The starting design is a 78-residue minibinder set against a Mov34/MPN/PAD-1 family protein from Pseudomonadota.

Target: MLYVSSWSALDRRVLLSFSDAVIAVFQTYVQDRQAGYEAGGILMGTVHGQHMLVSEATQPTPHDRRSRFRFERSTRNHQGMASLRWRKSCGTVRYLGDWHTHPEESPIPSNIDRKEWAKLACQRQDGRPSLCVIVGSASLFVSLAFKNGAIEKLASIPG

Starting design: SEEEKKLMIRAVKRFVDDFVEYNGGKLSKKAKKQLKKAEKKLIKAAKKGDEKVVVKLPDGFGDIPLSFLYKIYKNPLQ

Predicted structure:
Amino acid sequence: MLYVSSWSALDRRVLLSFSDAVIAVFQTYVQDRQAGYEAGGILMGTVHGQHMLVSEATQPTPHDRRSRFRFERSTRNHQGMASLRWRKSCGTVRYLGDWHTHPEESPIPSNIDRKEWAKLACQRQDGRPSLCVIVGSASLFVSLAFKNGAIEKLASIPG
Amino acid sequence: SEEEKKLMIRAVKRFVDDFVEYNGGKLSKKAKKQLKKAEKKLIKAAKKGDEKVVVKLPDGFGDIPLSFLYKIYKNPLQ
Repeated sequence: MLYVSSWSALDRRVLLSFSDAVIAVFQTYVQDRQAGYEAGGILMGTVHGQHMLVSEATQPTPHDRRSRFRFERSTRNHQGMASLRWRKSCGTVRYLGDWHTHPEESPIPSNIDRKEWAKLACQRQDGRPSLCVIVGSASLFVSLAFKNGAIEKLASIPG
Repeated sequence: SEEEKKLMIRAVKRFVDDFVEYNGGKLSKKAKKQLKKAEKKLIKAAKKGDEKVVVKLPDGFGDIPLSFLYKIYKNPLQ
């Protein structure tokens, strides 16, 4: 498996796991230097206090706008997917955040990424931080964006 | 399976070691006892293959299912 699935923040007080299905979506859409377009979607799963099991990642849809440098998800399709999963799970599988790809091996958020994450965090109505994931060619950048503007980077487990 | 149960037991022990490494100096005597009780409950559940069992961790760390801990800690720590 290319990507580490287990992550933590705040001295292990926040634990996060990506399901095999989510990791497979990331591997399918990983961007390369030559011809790959930026991909993205939303992340859904279950919450256990501050801990998260990320069980589903939506995939790019025909309504999304994609380029080598930017992915704009279609709100209509991704919101619909999240609402359906929430209803089918009787309210247990919920929106957690967003993912998108970068072509570099060890991704770092751009200024555009940080501004978008601040917007997403401010727009959340459930009071939760937004899970923000960048998929690089060799690793993930995993973070939580808070309404106050703070971004907390998660560290992989084990090491 | 019996092998999976053994792996879950190992994962519980790895979690407790990792938790103590990051938080052990901050835990009260009462919280350390609560952690031991949680570990025993998780090991008992792992022996039965009951991965849906949920335990409360001390100091507001929250409730965690065995299946979640197993997913995170099934590989050795670095």

The binder's first helix meets target D11 and R12, with salt bridges from D18 and K26. A loop carrying F61, I64 and P65 lies across target R13, H51 and H48. The third helix sets F68 and I72 against a largely nonpolar patch that includes target L15, L53 and I157.

All structures and binding outcomes here come from computation, not measurement. Each round makes substitutions in the reference, the best design so far, and is compared with it.

What does D59E+I72Y+P76A do to the starting design?

Result: Predicted affinity rises sharply, and this becomes the reference. In the third helix, Y72 keeps isoleucine's contacts with target S6, L15 and I157, adds W7 and L16, and hydrogen-bonds to the W7 backbone and, through its own backbone, to S6. A76 reaches target I157, while the backbone of loop residue E59 bonds to target R13. A ring with a polar tip plausibly suits this mixed surface, though the substitutions share the credit.

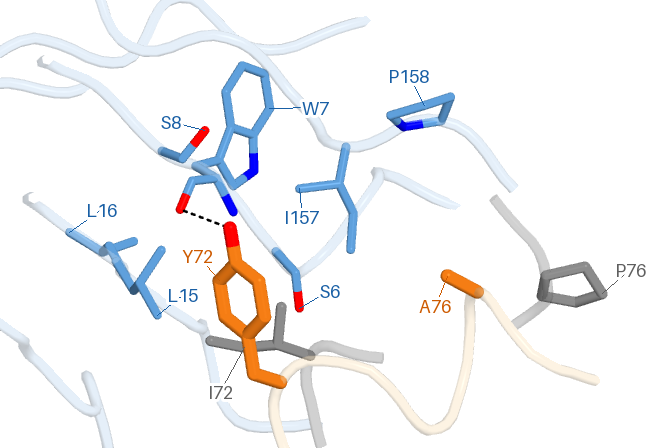
I72Y and P76A near target S6, W7, L15 and I157, with old side chains gray, new ones orange and target residues blue. Each close-up shows one of several predicted models, with close polar atoms joined by dashes; the text follows the consensus of the predictions, so the two can differ.

How does D63Y+Y73Q fare?

Result: It is predicted to weaken binding greatly, and the binder cannot be placed reliably. Loop residue D63 only grazes target H48 in the reference, whereas Y73 bonds to target R12 and rests on I157. Losing that ring may be the greater cost.

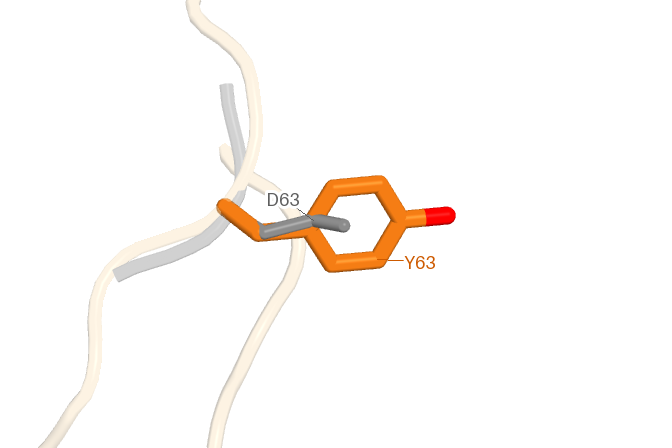
D63Y overlaid on the reference pose, with no target residue near enough to draw.

What about F15N+Y22R+F68L?

Result: Predicted affinity falls steeply, with no dependable pose. Leucine may cover less of the target surface that F68 spans, from L15 to L53. R22 puts a positive charge near target R12, and N15 could unsettle the first helix, since F15 has little target contact and may serve the fold.

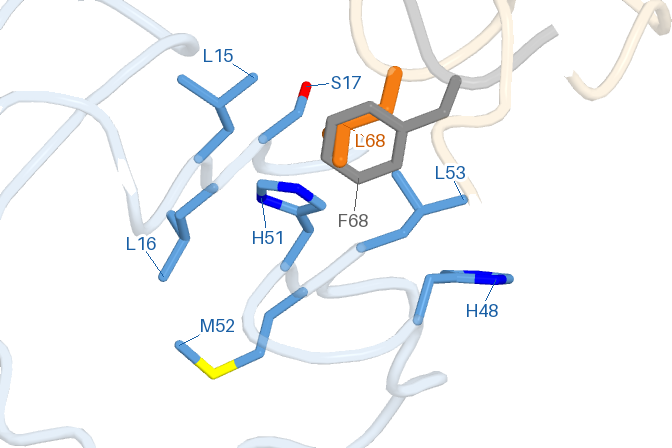
F68L beside target L15, H51, M52 and L53.

What happens with K71V+Y72G, both in the third helix?

Result: A large weakening of binding is predicted, and the pose is uncertain. Glycine removes the ring lying against target S6, W7, L15, L16 and I157, and valine shortens the side chain touching target L53. Both also favor helices less than the residues they replace.

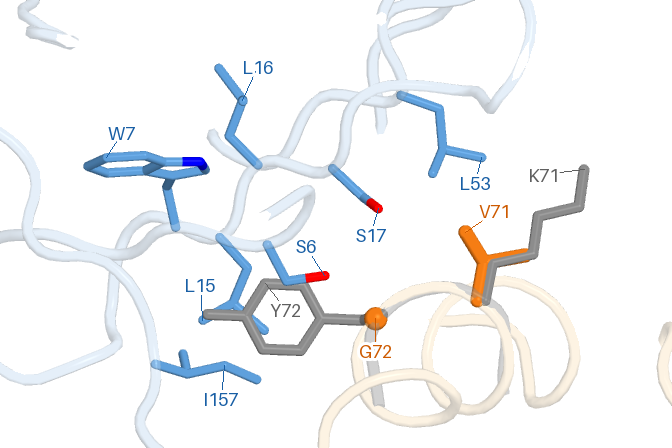
Y72G and K71V overlaid on the reference pose near target W7, L15, L53 and I157.

How does the first helix take R14E+N23F?

Result: Predicted affinity falls. E14 loses arginine's hydrogen bond to the backbone of target P158. F23 gives up asparagine's bond to the target D11 backbone and leans on R13, an exchange that apparently does not cover the losses.

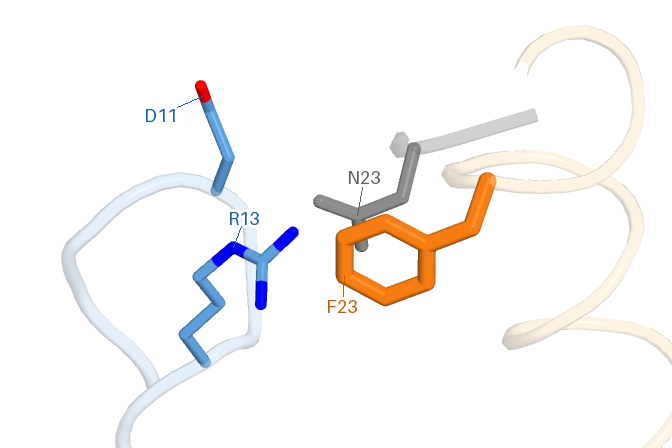
N23F with target D11 and R13.

And R14F+F15W+K26S, in the same helix?

Result: These are predicted to weaken binding substantially. F14 cannot bond to target P158, S26 loses lysine's salt bridge to target D11, and W15 merely brushes target L15, as phenylalanine did. The added bulk buys no steady contact.

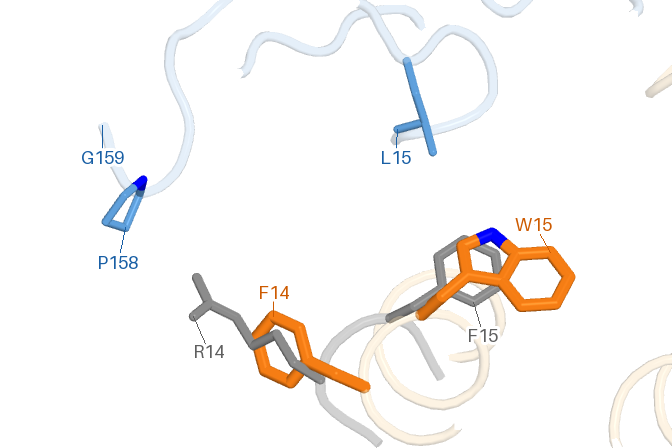
R14F and F15W near target L15, P158 and G159.

Where does N23S+P65N+K71Q lead?

Result: Predicted affinity is essentially unchanged, and the reference stays. S23 loses the bond to target D11, but N65 hydrogen-bonds to target H48, which proline simply touched. Q71 retains contact with target L53 and adds a backbone bond to S17. Gains and losses may cancel.

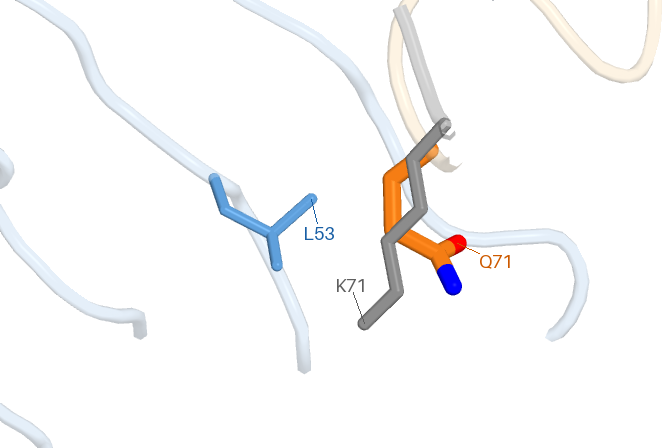
K71Q beside target L53.

What follows from Y22L+F61E+F68Y?

Result: Predicted affinity drops heavily, leaving no trustworthy pose. L22 lacks the ring that lies against target D11 and R12, E61 replaces another ring beside target R12 and R13, and Y68 brings a hydroxyl to the patch around target L15 and L53. Any of these could be responsible.

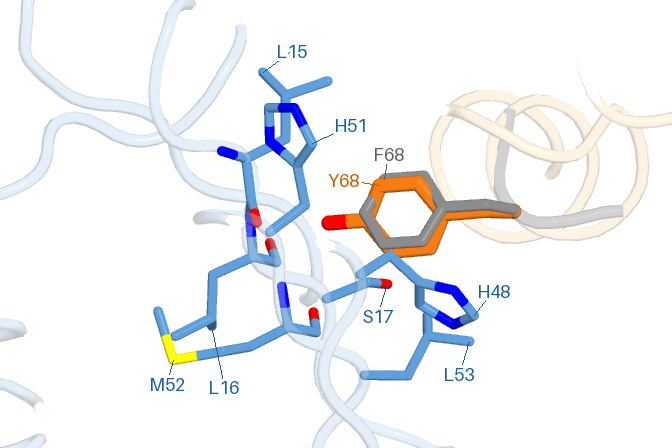
F68Y overlaid on the reference pose among target L15, H51, M52 and L53.

What does F61L+F68M do?

Result: The pair is predicted to strengthen binding and becomes the reference. M68 keeps phenylalanine's contacts with target L15, H51, M52 and L53, though not H48. L61 stays on target R13 but loses R12 and the backbone bond to H51, while binder F19 now meets target R12 and R13. Flexible methionine may fit more comfortably, although the contacts alone do not explain the gain.

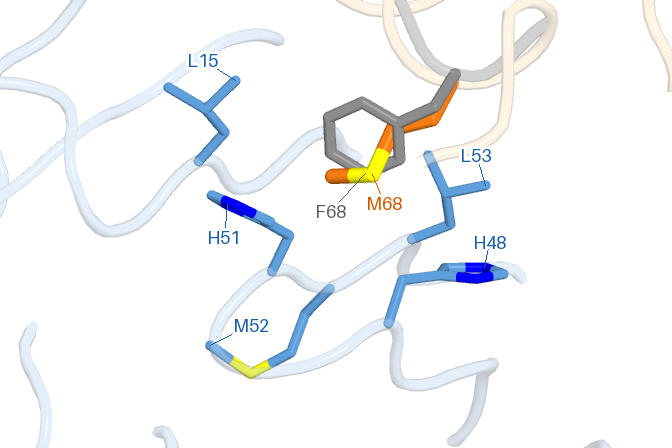
F68M with target L15, H48, H51, M52 and L53.

How does L61Y+N75E compare?

Result: Predicted affinity falls a long way, and the binder's placement is doubtful. Tyrosine adds bulk and a hydroxyl where L61 touches target R13, and glutamate adds charge where N75 skims target S5. The cause remains unclear.

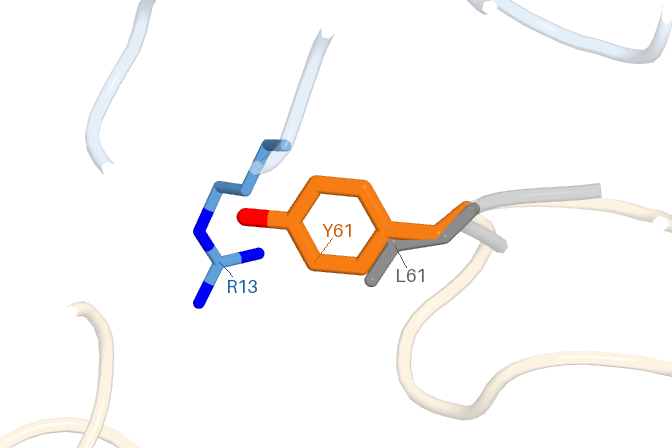
L61Y overlaid on the reference pose beside target R13.

What comes of Y22K+L61F+D63P?

Result: Predicted affinity rises, making this the reference. The pose shifts, and K22 forms a salt bridge with target D11 in place of tyrosine's contacts with D11 and R12. The restored F61 reaches target L15 and H51 as well as R13. P63 hardly meets the target but may stiffen the loop, where the G62 backbone now bonds to target H51 and I64 reaches target L15. Binder D18 loses its salt bridge to target R12.

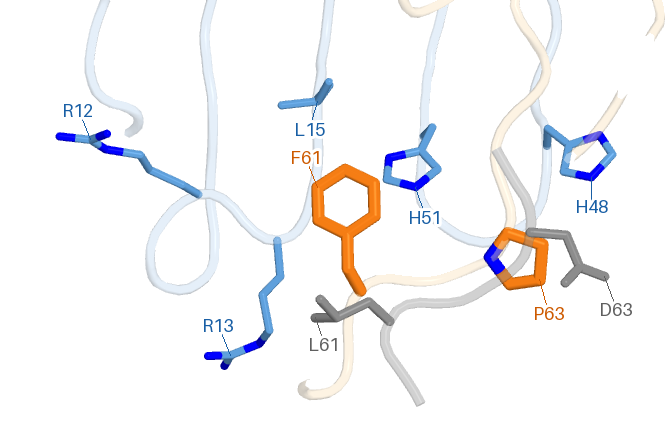
L61F and D63P near target R13, L15, H48 and H51, with the old binder overlaid on the new pose.

What is the effect of D18E+P65W+K71R?

Result: It is predicted to weaken binding severely, and no reliable pose emerges. Each side chain grows: E18 near target R12, W65 at H48 and R71 at L53. Exchanging compact proline for tryptophan may crowd the loop, but that substitution is not tested alone.

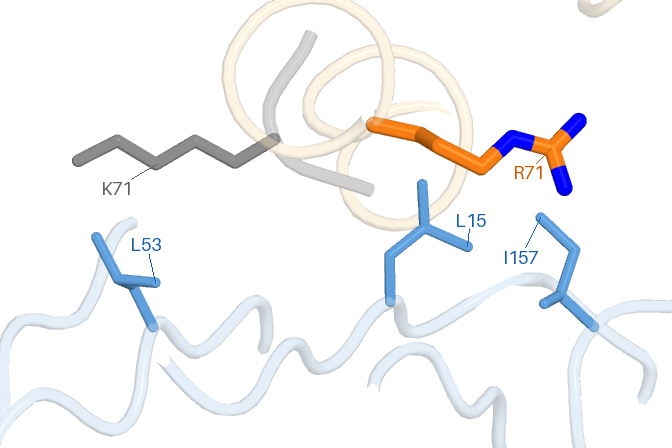
K71R overlaid on the reference pose near target L15, L53 and I157.

What about V54I+M68F+Y72L?

Result: There is a large fall in predicted affinity. L72 keeps target S6 and L15 but loses W7, L16 and I157. F68 moves from target V47 and H48 toward L15, L16 and L53, and I54 loses valine's contact with H48. Since earlier references carry F68, the missing tyrosine is a likely contributor.

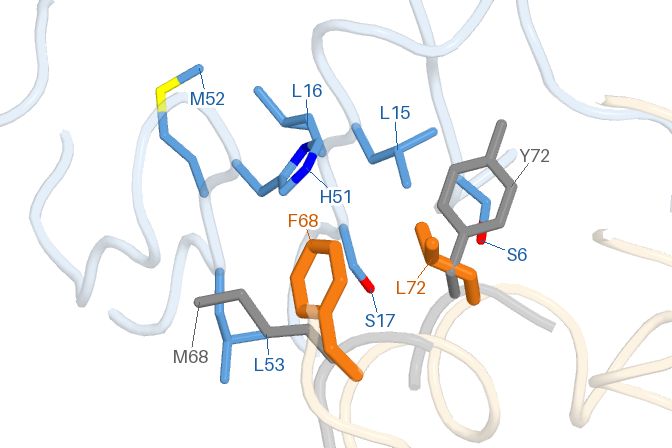
Y72L and M68F among target S6, L15, H51 and L53.

How does R14K+L69R turn out?

Result: Predicted affinity falls sharply, and the pose cannot be trusted. Lysine keeps the charge but may not reproduce arginine's bond to target P158. L69 scarcely touches target L15, so a charge there might instead disturb the binder's own core.

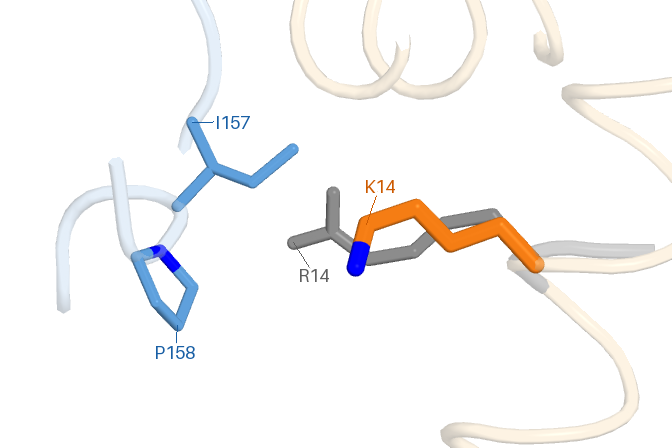
R14K overlaid on the reference pose near target I157 and P158.

What happens with K22H+E59K?

Result: Much weaker binding is predicted. Shorter, mostly neutral H22 loses the salt bridge to target D11, although binder K26 forms one. K59 loses glutamate's faint contact with target R13, perhaps through repulsion, and the loop's F61 and G62 let go of target H51.

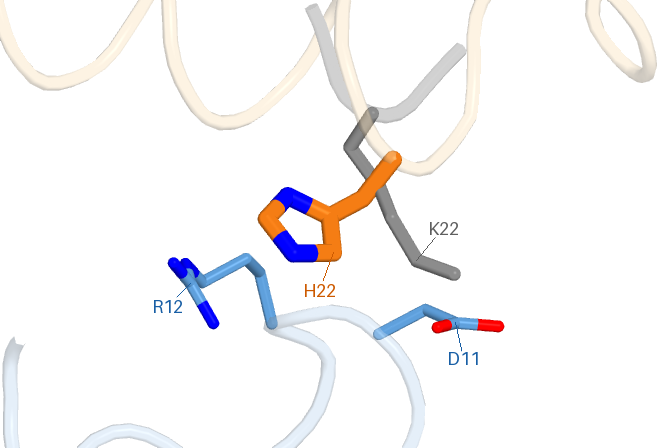
K22H with target D11 and R12.

What does R14Y+I64V+Y72W bring?

Result: Predicted affinity drops steeply. The binder takes a different pose, with W72 on target L15, H51, M52 and L53, away from S6, W7 and I157. Y14 loses the bond to target P158, and V64 loses isoleucine's hold on target L15 and H51. Tryptophan may be too large for tyrosine's site.

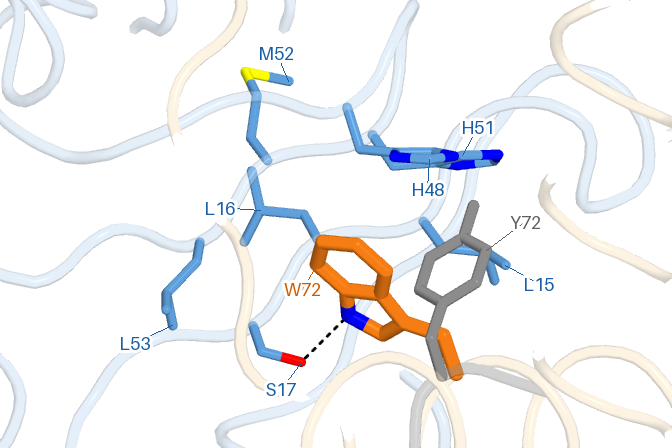
Y72W among target L15, S17, H51 and L53, with the old binder overlaid on the new pose.

How does E21R+F61M fare?

Result: It is predicted to weaken binding. R21 loses glutamate's slight contact with target R12. M61 keeps target R13 and makes backbone bonds to Q50 and H51, but no longer rests against L15 or H51. Binder I64 also leaves target L15, suggesting that the ring helps organize this loop.

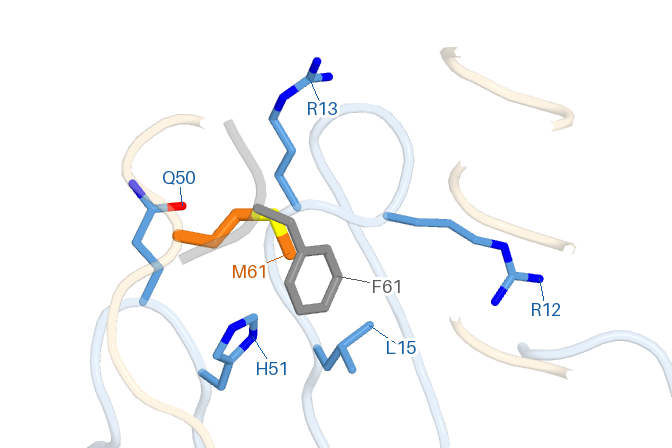
F61M near target R13, L15, Q50 and H51.

The best design is therefore the one from round 11, carrying Y22K+D59E+D63P+M68+Y72+A76 in place of the starting residues, with F61 restored. Its interface is modelled with confidence, and its predicted affinity is far above the start's.

Final design: SEEEKKLMIRAVKRFVDDFVEKNGGKLSKKAKKQLKKAEKKLIKAAKKGDEKVVVKLPEGFGPIPLSMLYKYYKNALQ

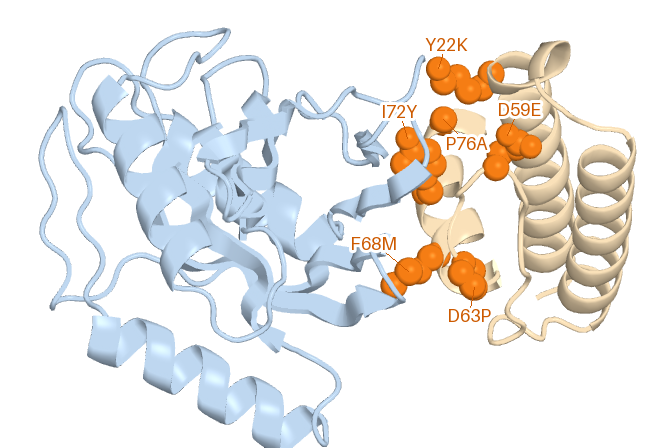
The final complex, with the target pale blue, the binder pale orange and side chains that differ from the start as orange spheres.

So what does this target want? The predictions favor tyrosine at binder position 72, spanning target S6, W7, L15, L16 and I157, and flexible, nonpolar methionine at 68 against target V47, H48, H51 and M52. They favor a hydrophobic loop, with F61 and I64 covering target L15 and H51 and a compact residue at 65 beside H48. At the edges, they favor K22 paired with target D11, R14 bonded to the target P158 backbone, and Y73 on target I157.

The predictions disfavor variants with glycine, leucine or tryptophan at 72, glutamate or tyrosine at 61, tryptophan at 65, or any tested replacement for R14. Because every round combines substitutions, these preferences are inferences rather than isolated effects.